User: The target is a DSBA oxidoreductase from Streptomyces.

Target sequence: MNDASPARPVPVLDIWCELQCSDCRGALDDIRSLRARYGDRLELRLRHFPLEKHKHAFAAAQAAEEAIEQGQGWPYVEAVLARVEELDRGGEGFLVEVARELGLDAEEFDTALIDGRHILIVDADQAEGKAIGVTGTPTYVIDGQRLDGGKSQEGLRERIEEIADRLLADRG

Starting binder sequence: MAKKLTKEEKEERFERHFEVASERLEDLKEAIKEVKEGKGSLEDVLFELSRLKDHVKWFKRFIKNLK

Computed backbone of the complex, before any changes:
């Protein structure tokens, strides 16, 4: 029924996330719900903020970027976060095994973790996160509004949905 | 399915790592300068130091795997 509006970029939800972070693991239900609710009408964009206290976080951020390059970023992130204790114990070996389980090119994954091809992207996300006031993960940004995660609060997802719905209605 | 880097690819990545390390060192120096000028914080210095440390760790690893 509706008009042929000019093509517009979809709204973006930036999520500063860290793959050894238990609060990011606790956010998986919300992330899945947002992906299911909006599909391709809302871009959920992974932004990296590896925390120094987590031994494997920097490697996991690079692994997530490789999964994005291979076309399965969010499935990879969800799989790793759901099994964070295995990442704690297995480190890079676990990161490569998850890639294999998802049918990704595990040898390219292993090479990527060695050759540092994604370091610049991770560094840039970390710097931008610092600049906008990220002090922990997850931290969400949508429509220029920063929403600090960490605890599972029903109001946080509802606030994200409220903003997203408004943006989608305004672009109609 | 071994992925082997060519000699040219190894050289290019070596230079890329060096460039990034140089940039992180300059970022650290700037953060220190800002603290000395009263414009920054030691937390900013620690943040930049941590970024440099991570890069140096991975650059060292890359070098060890060139052999």
């Amino acid at each position: 029924m509706n008009d042929a509006s000019p093509a517009r970029p979809v709204p973006v939800l930036d999520i500063w996330c860290e793959l050894q972070c238990s609060d990011c693991r606790g956010a998986l239900d919300d992330i899945r719900s947002l992906r299911a609710r909006y599909g391709d009408r809302l871009e959920l964009r992974l932004r990296h903020f590896p925390l120094e206290k987590h031994k494997h976080a920097f490697a996991a951020a690079q692994a997530a970027e490789e999964a994005i390059e291979q076309g399965q970023g969010w499935p990879y992130v969800e799989a790793v976060l759901a099994r964070v204790e295995e990442l704690d114990r297995g480190g890079e070996g676990f990161l490569v095994e998850v890639a294999r389980e998802l049918g990704l090119d595990a040898e390219e994954f292993d090479t990527a973790l060695i050759d540092g091809r994604h370091i610049l992207i991770v560094d840039a996300d970390q710097a931008e996160g610092k600049a906008i006031g990220v002090t922990g993960t997850p931290t969400y940004v949508i429509d220029g509004q920063r929403l600090d995660g960490g605890k599972s609060q029903e109001g946080l997802r509802e606030r994200i949905e409220e903003i997203a719905d408004r943006l989608l209605a305004d672009r109609g | 399915m071994a992925k082997k880097l060519t000699k040219e690819e190894k050289e290019e990545r070596f230079e890329r790592h060096f460039e990034v390390a140089s940039e992180r060192l300059e970022d650290l120096k700037e953060a220190i300068k800002e603290v000395k000028e009263g414009k920054g914080s030691l937390e900013d210095v620690l943040f930049e130091l941590s970024r440099l440390k991570d890069h140096v760790k991975w650059f060292k690893r890359f070098i060890k795997n060139l052999k």

Reply: Every structure and every effect on binding here is a model's prediction, with no assay behind it.

User: Does D54N undermine what the starting binder does well?

Reply: No, it is predicted to build on it. Either side chain, in helix 2, rests against target F58, but a neutral amide probably suits that ring better than a negative charge. Binder R13 and W58 also gain hydrogen bonds to the target backbone. This mutant becomes the baseline.

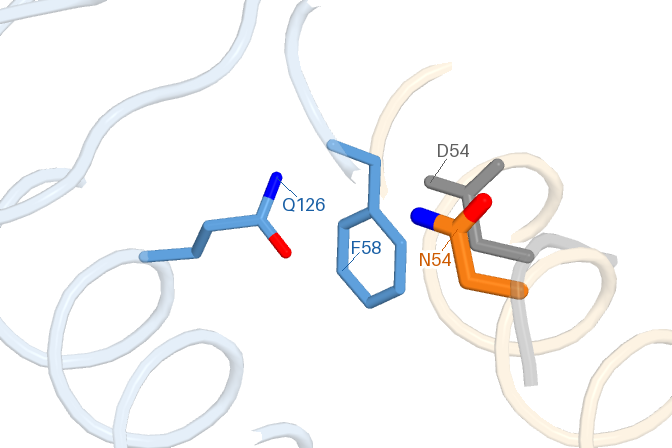
D54N beside target F58 and Q126, with the old side chain gray, the new one orange and target residues blue. Each close-up shows one of several predicted models, with close polar atoms joined by dashes; the description keeps to bonds found in a majority of the models.

User: Would R51K be expected to raise or lower binding?

Reply: Lower it, most likely. R51, in helix 2, forms a salt bridge with target D123 and leans on A127, whereas lysine only grazes Q126. Positive charge alone seems insufficient without arginine's reach and broad tip.

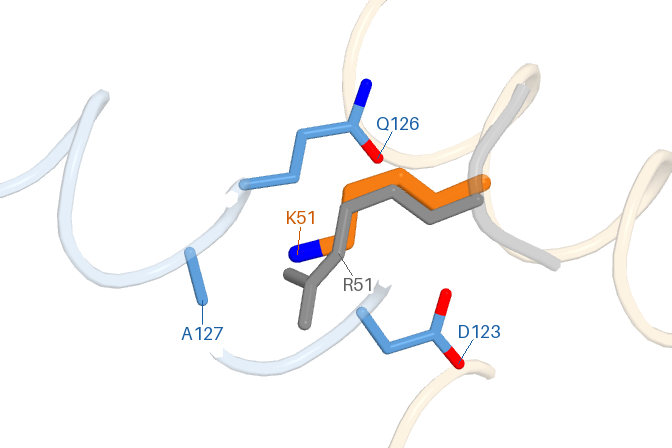
R51K with target D123, Q126 and A127.

User: After R51Y, does the binder hold on more or less avidly?

Reply: Less avidly, the model suggests. Tyrosine lies against target Q126 but has no charge to pair with D123. Binder R13 also loses its salt bridge to target D115.

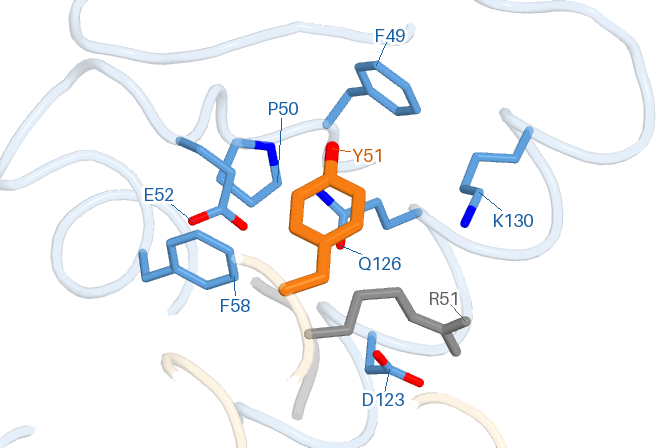
R51Y among target residues including D123 and Q126.

User: Does F47L undermine the baseline?

Reply: Yes, severely, by prediction. F47, in helix 2, sits against target F49, Q126 and K130, and with leucine the model cannot place the binder reliably. The smaller side chain probably covers too little of that patch.

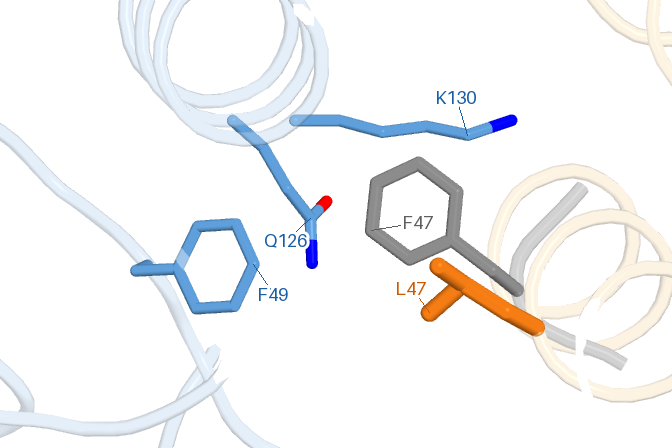
F47L with target F49, Q126 and K130.

User: Should H55F raise or lower binding?

Reply: Raise it, the model says. H55, in helix 2, hydrogen-bonds to target D123. Phenylalanine gives up that bond but still touches D123 and adds target I119 and L120, so the hydrophobic packing appears to outweigh the loss. The baseline now includes H55F.

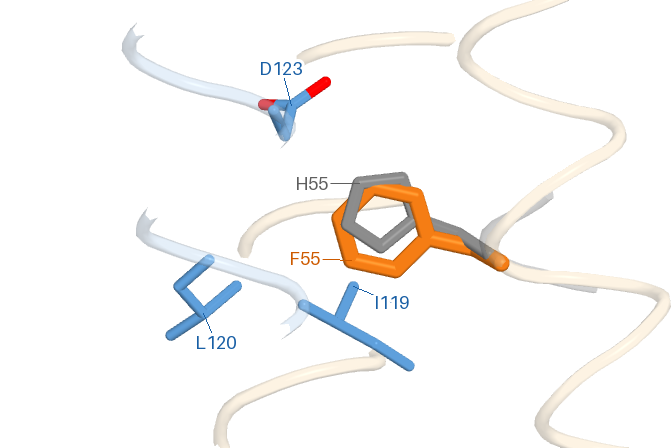
H55F with target I119, L120 and D123.

User: With F55 in place, does R51Y make binding more or less avid?

Reply: Far less avid, by prediction. Tyrosine again removes the charge that pairs with target D123, and this time no dependable bound arrangement emerges.

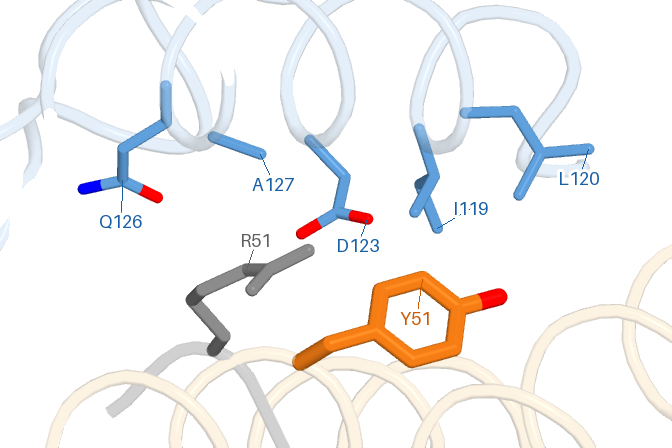
R51Y near target I119, L120, D123, Q126 and A127.

User: Does R16M undermine the baseline?

Reply: Yes, it is predicted to. R16, in helix 1, touches target L120, and methionine adds I119, which alone doesn't explain a decline. The cost may lie nearby, where binder R13 and H17 lose hydrogen bonds to the backbone of target D115 and G116.

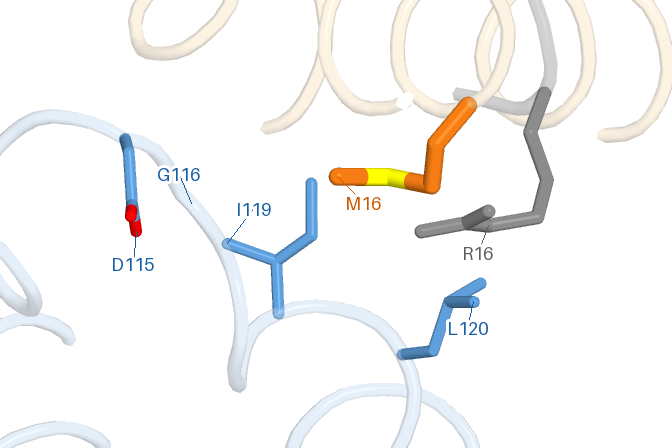
R16M with target D115, G116, I119 and L120.

User: Would F47N raise or lower binding?

Reply: Lower it sharply, in the model, which leaves the binder's placement uncertain. A small polar amide is presumably a poor replacement for a ring lying against target F49, Q126 and K130.

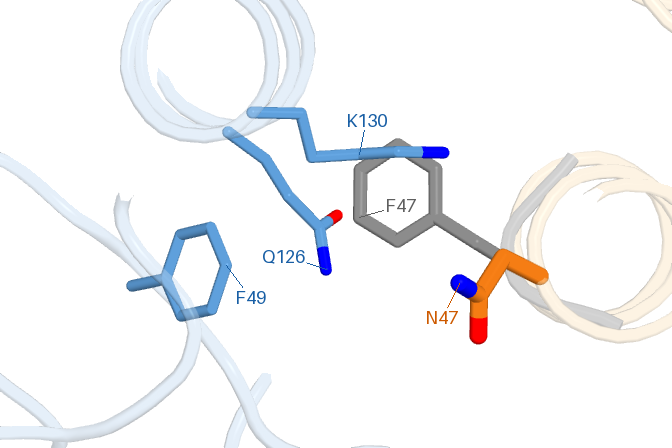
F47N with target F49, Q126 and K130.

User: After the reversion N54D, is binding more or less avid?

Reply: Much less avid, the prediction says. Aspartate still meets target F58, but binder R13 and H17 lose hydrogen bonds to the target backbone, and R16 leaves target L120. The shapes are so similar that the restored charge is the likely cause.

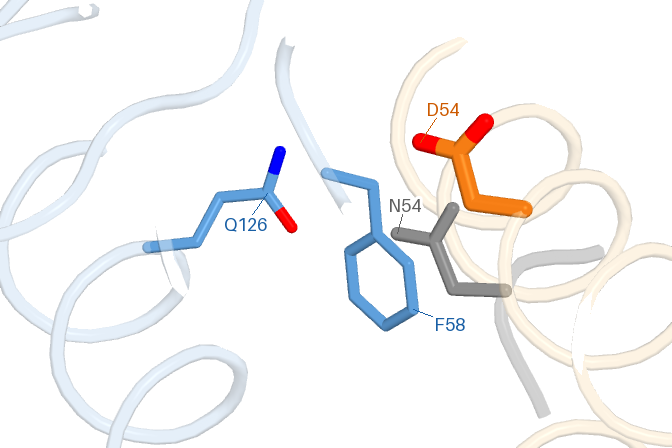
N54D with target F58 and Q126.

User: Does R51K undermine the baseline now that it carries F55?

Reply: Yes, the predicted damage is large. Arginine bridges to target D123, while the lysine mutant yields no trustworthy complex. Perhaps that bridge matters more once binder position 55 no longer hydrogen-bonds to D123.

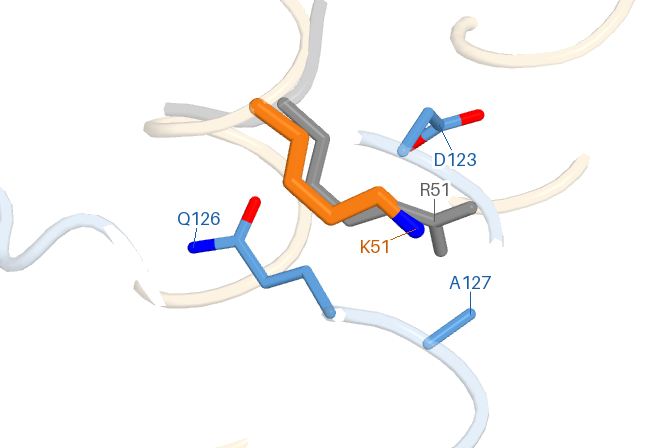
R51K with target D123, Q126 and A127.

User: Is N54M expected to raise or lower binding?

Reply: Lower it, most likely. Methionine keeps the contact with target F58 and adds P50, but binder H17 and F55 come off target L120. Being neutral is apparently not enough, and the longer chain may shift how the binder sits.

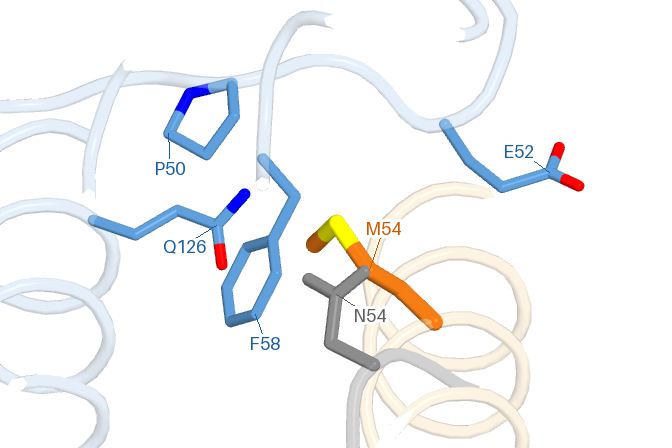
N54M with target P50, E52, F58 and Q126.

User: After L5V, does the binder bind more or less avidly?

Reply: Apparently neither; predicted binding is about the same. L5, in the N-terminal loop, touches target D115, while valine makes no lasting contact. That touch seems dispensable, and the baseline keeps L5.

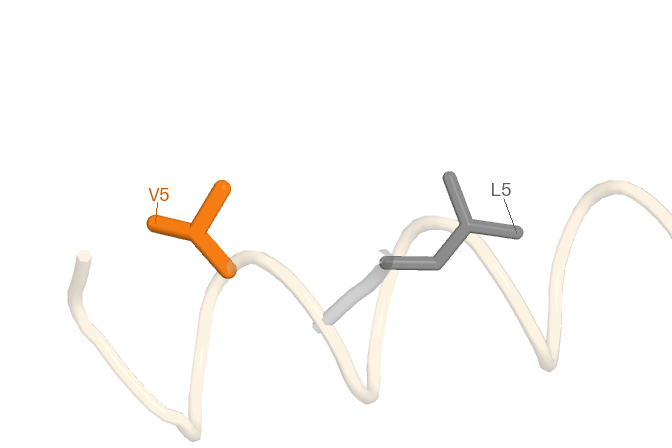
L5V, with the old binder laid onto the new pose and no target residue close enough to draw.

User: Does W58Q undermine the baseline?

Reply: No, it is predicted to improve on it. W58, in helix 2, hydrogen-bonds to the backbone of target I114 and lies against D115, G116 and I119. Glutamine keeps that bond and the I119 contact, and adds a hydrogen bond to target Q62. An amide can both donate and accept, which may count for more here than bulk. W58Q joins the baseline.

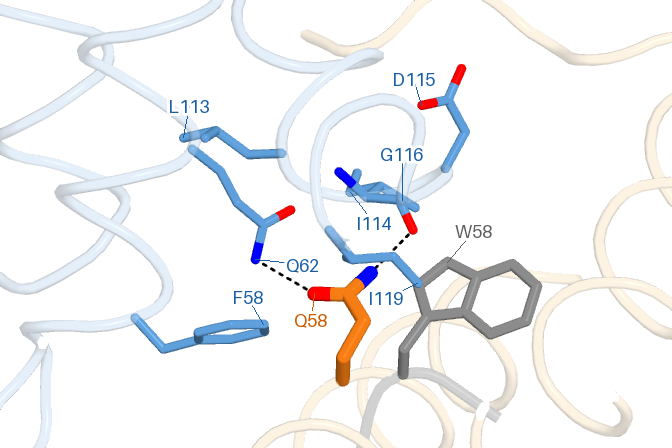
W58Q among target residues including Q62, I114 and I119.

User: Would R16F raise or lower binding?

Reply: Raise it, the model indicates. In this baseline R16 only brushes target L120, whereas phenylalanine settles on I119 and L120. Binder R13 regains its hydrogen bond to the backbone of target D115, and binder F55 gains packing on target F58 and L120. Methionine reached I119 and L120 too, on an earlier baseline, so the rigid ring may be what helps. R16F is carried forward.

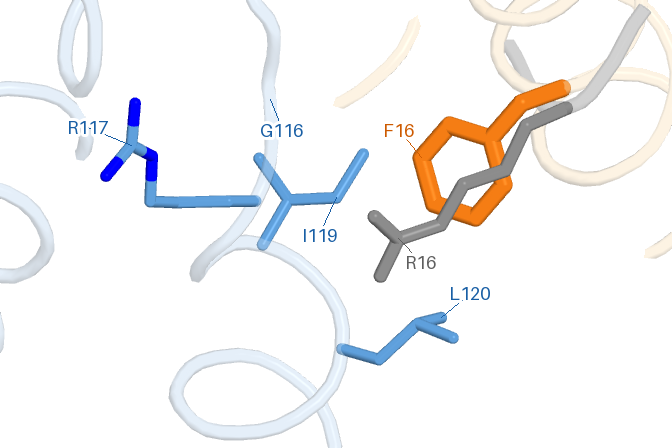
R16F with target G116, R117, I119 and L120.

User: After A2V, is binding more or less avid?

Reply: Neither, it seems; the prediction hardly moves. A2, in the N-terminal loop, touches target D110 and T111 and hydrogen-bonds to D110 through its backbone. Valine keeps only the T111 contact, so the rest appears to matter little. The baseline retains A2.

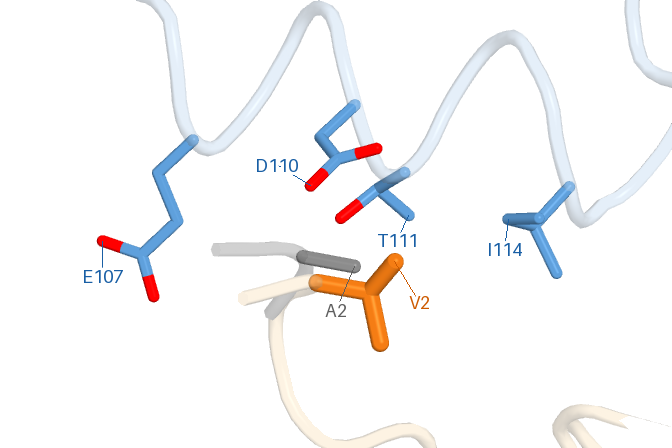
A2V with target E107, D110, T111 and I114.

User: Does F47L undermine the present baseline?

Reply: Yes, predicted binding falls, though less steeply than before. F47 spans target F49, Q126, A127 and K130, while leucine reaches only K130. Binder N54 also loses a hydrogen bond to target Q126. The ring's breadth again seems important.

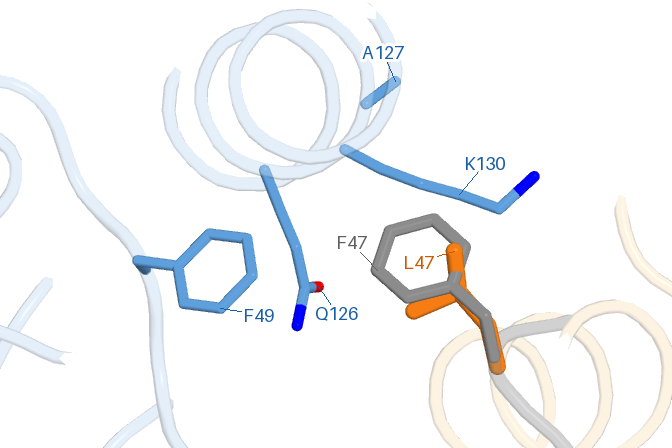
F47L with target F49, Q126, A127 and K130.

User: Which design comes out best overall?

Reply: The one combining D54N, H55F, W58Q and R16F. It is predicted to bind far better than the start, with a confidently modelled interface.

Final binder sequence: MAKKLTKEEKEERFEFHFEVASERLEDLKEAIKEVKEGKGSLEDVLFELSRLKNFVKQFKRFIKNLK

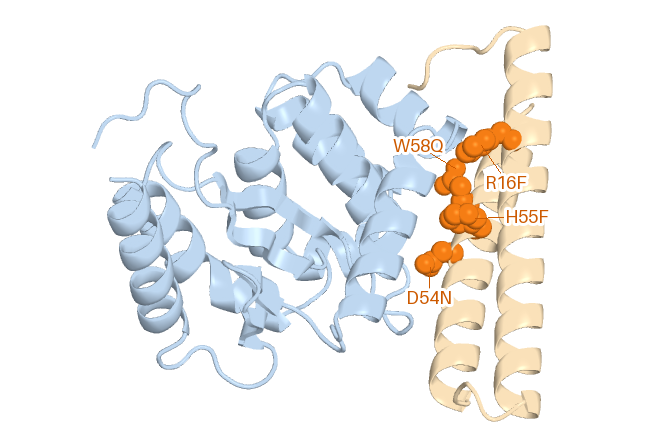
The whole final complex, with the target pale blue, the binder pale orange and side chains that differ from the start as orange spheres.

User: What does this target want from a binder?

Reply: The predictions favor phenylalanine at binder position 47, against target F49, Q126, A127 and K130, and at 16 and 55, over target I119 and L120. They favor arginine at 51 to pair with target D123, a compact neutral amide at 54 beside target F58 and Q126, and glutamine at 58 to hydrogen-bond with target Q62 and the I114 backbone.

Binder R24, D44, K53 and R61 add modelled salt bridges to target D123, K130, E52 and E92 respectively, though no mutant tests them. Loop positions 2 and 5 tolerate valine without gain.

The predictions argue against leucine or asparagine at 47, lysine or tyrosine at 51, aspartate at 54, and methionine at 16 or 54, where extra hydrophobic contact comes with losses elsewhere.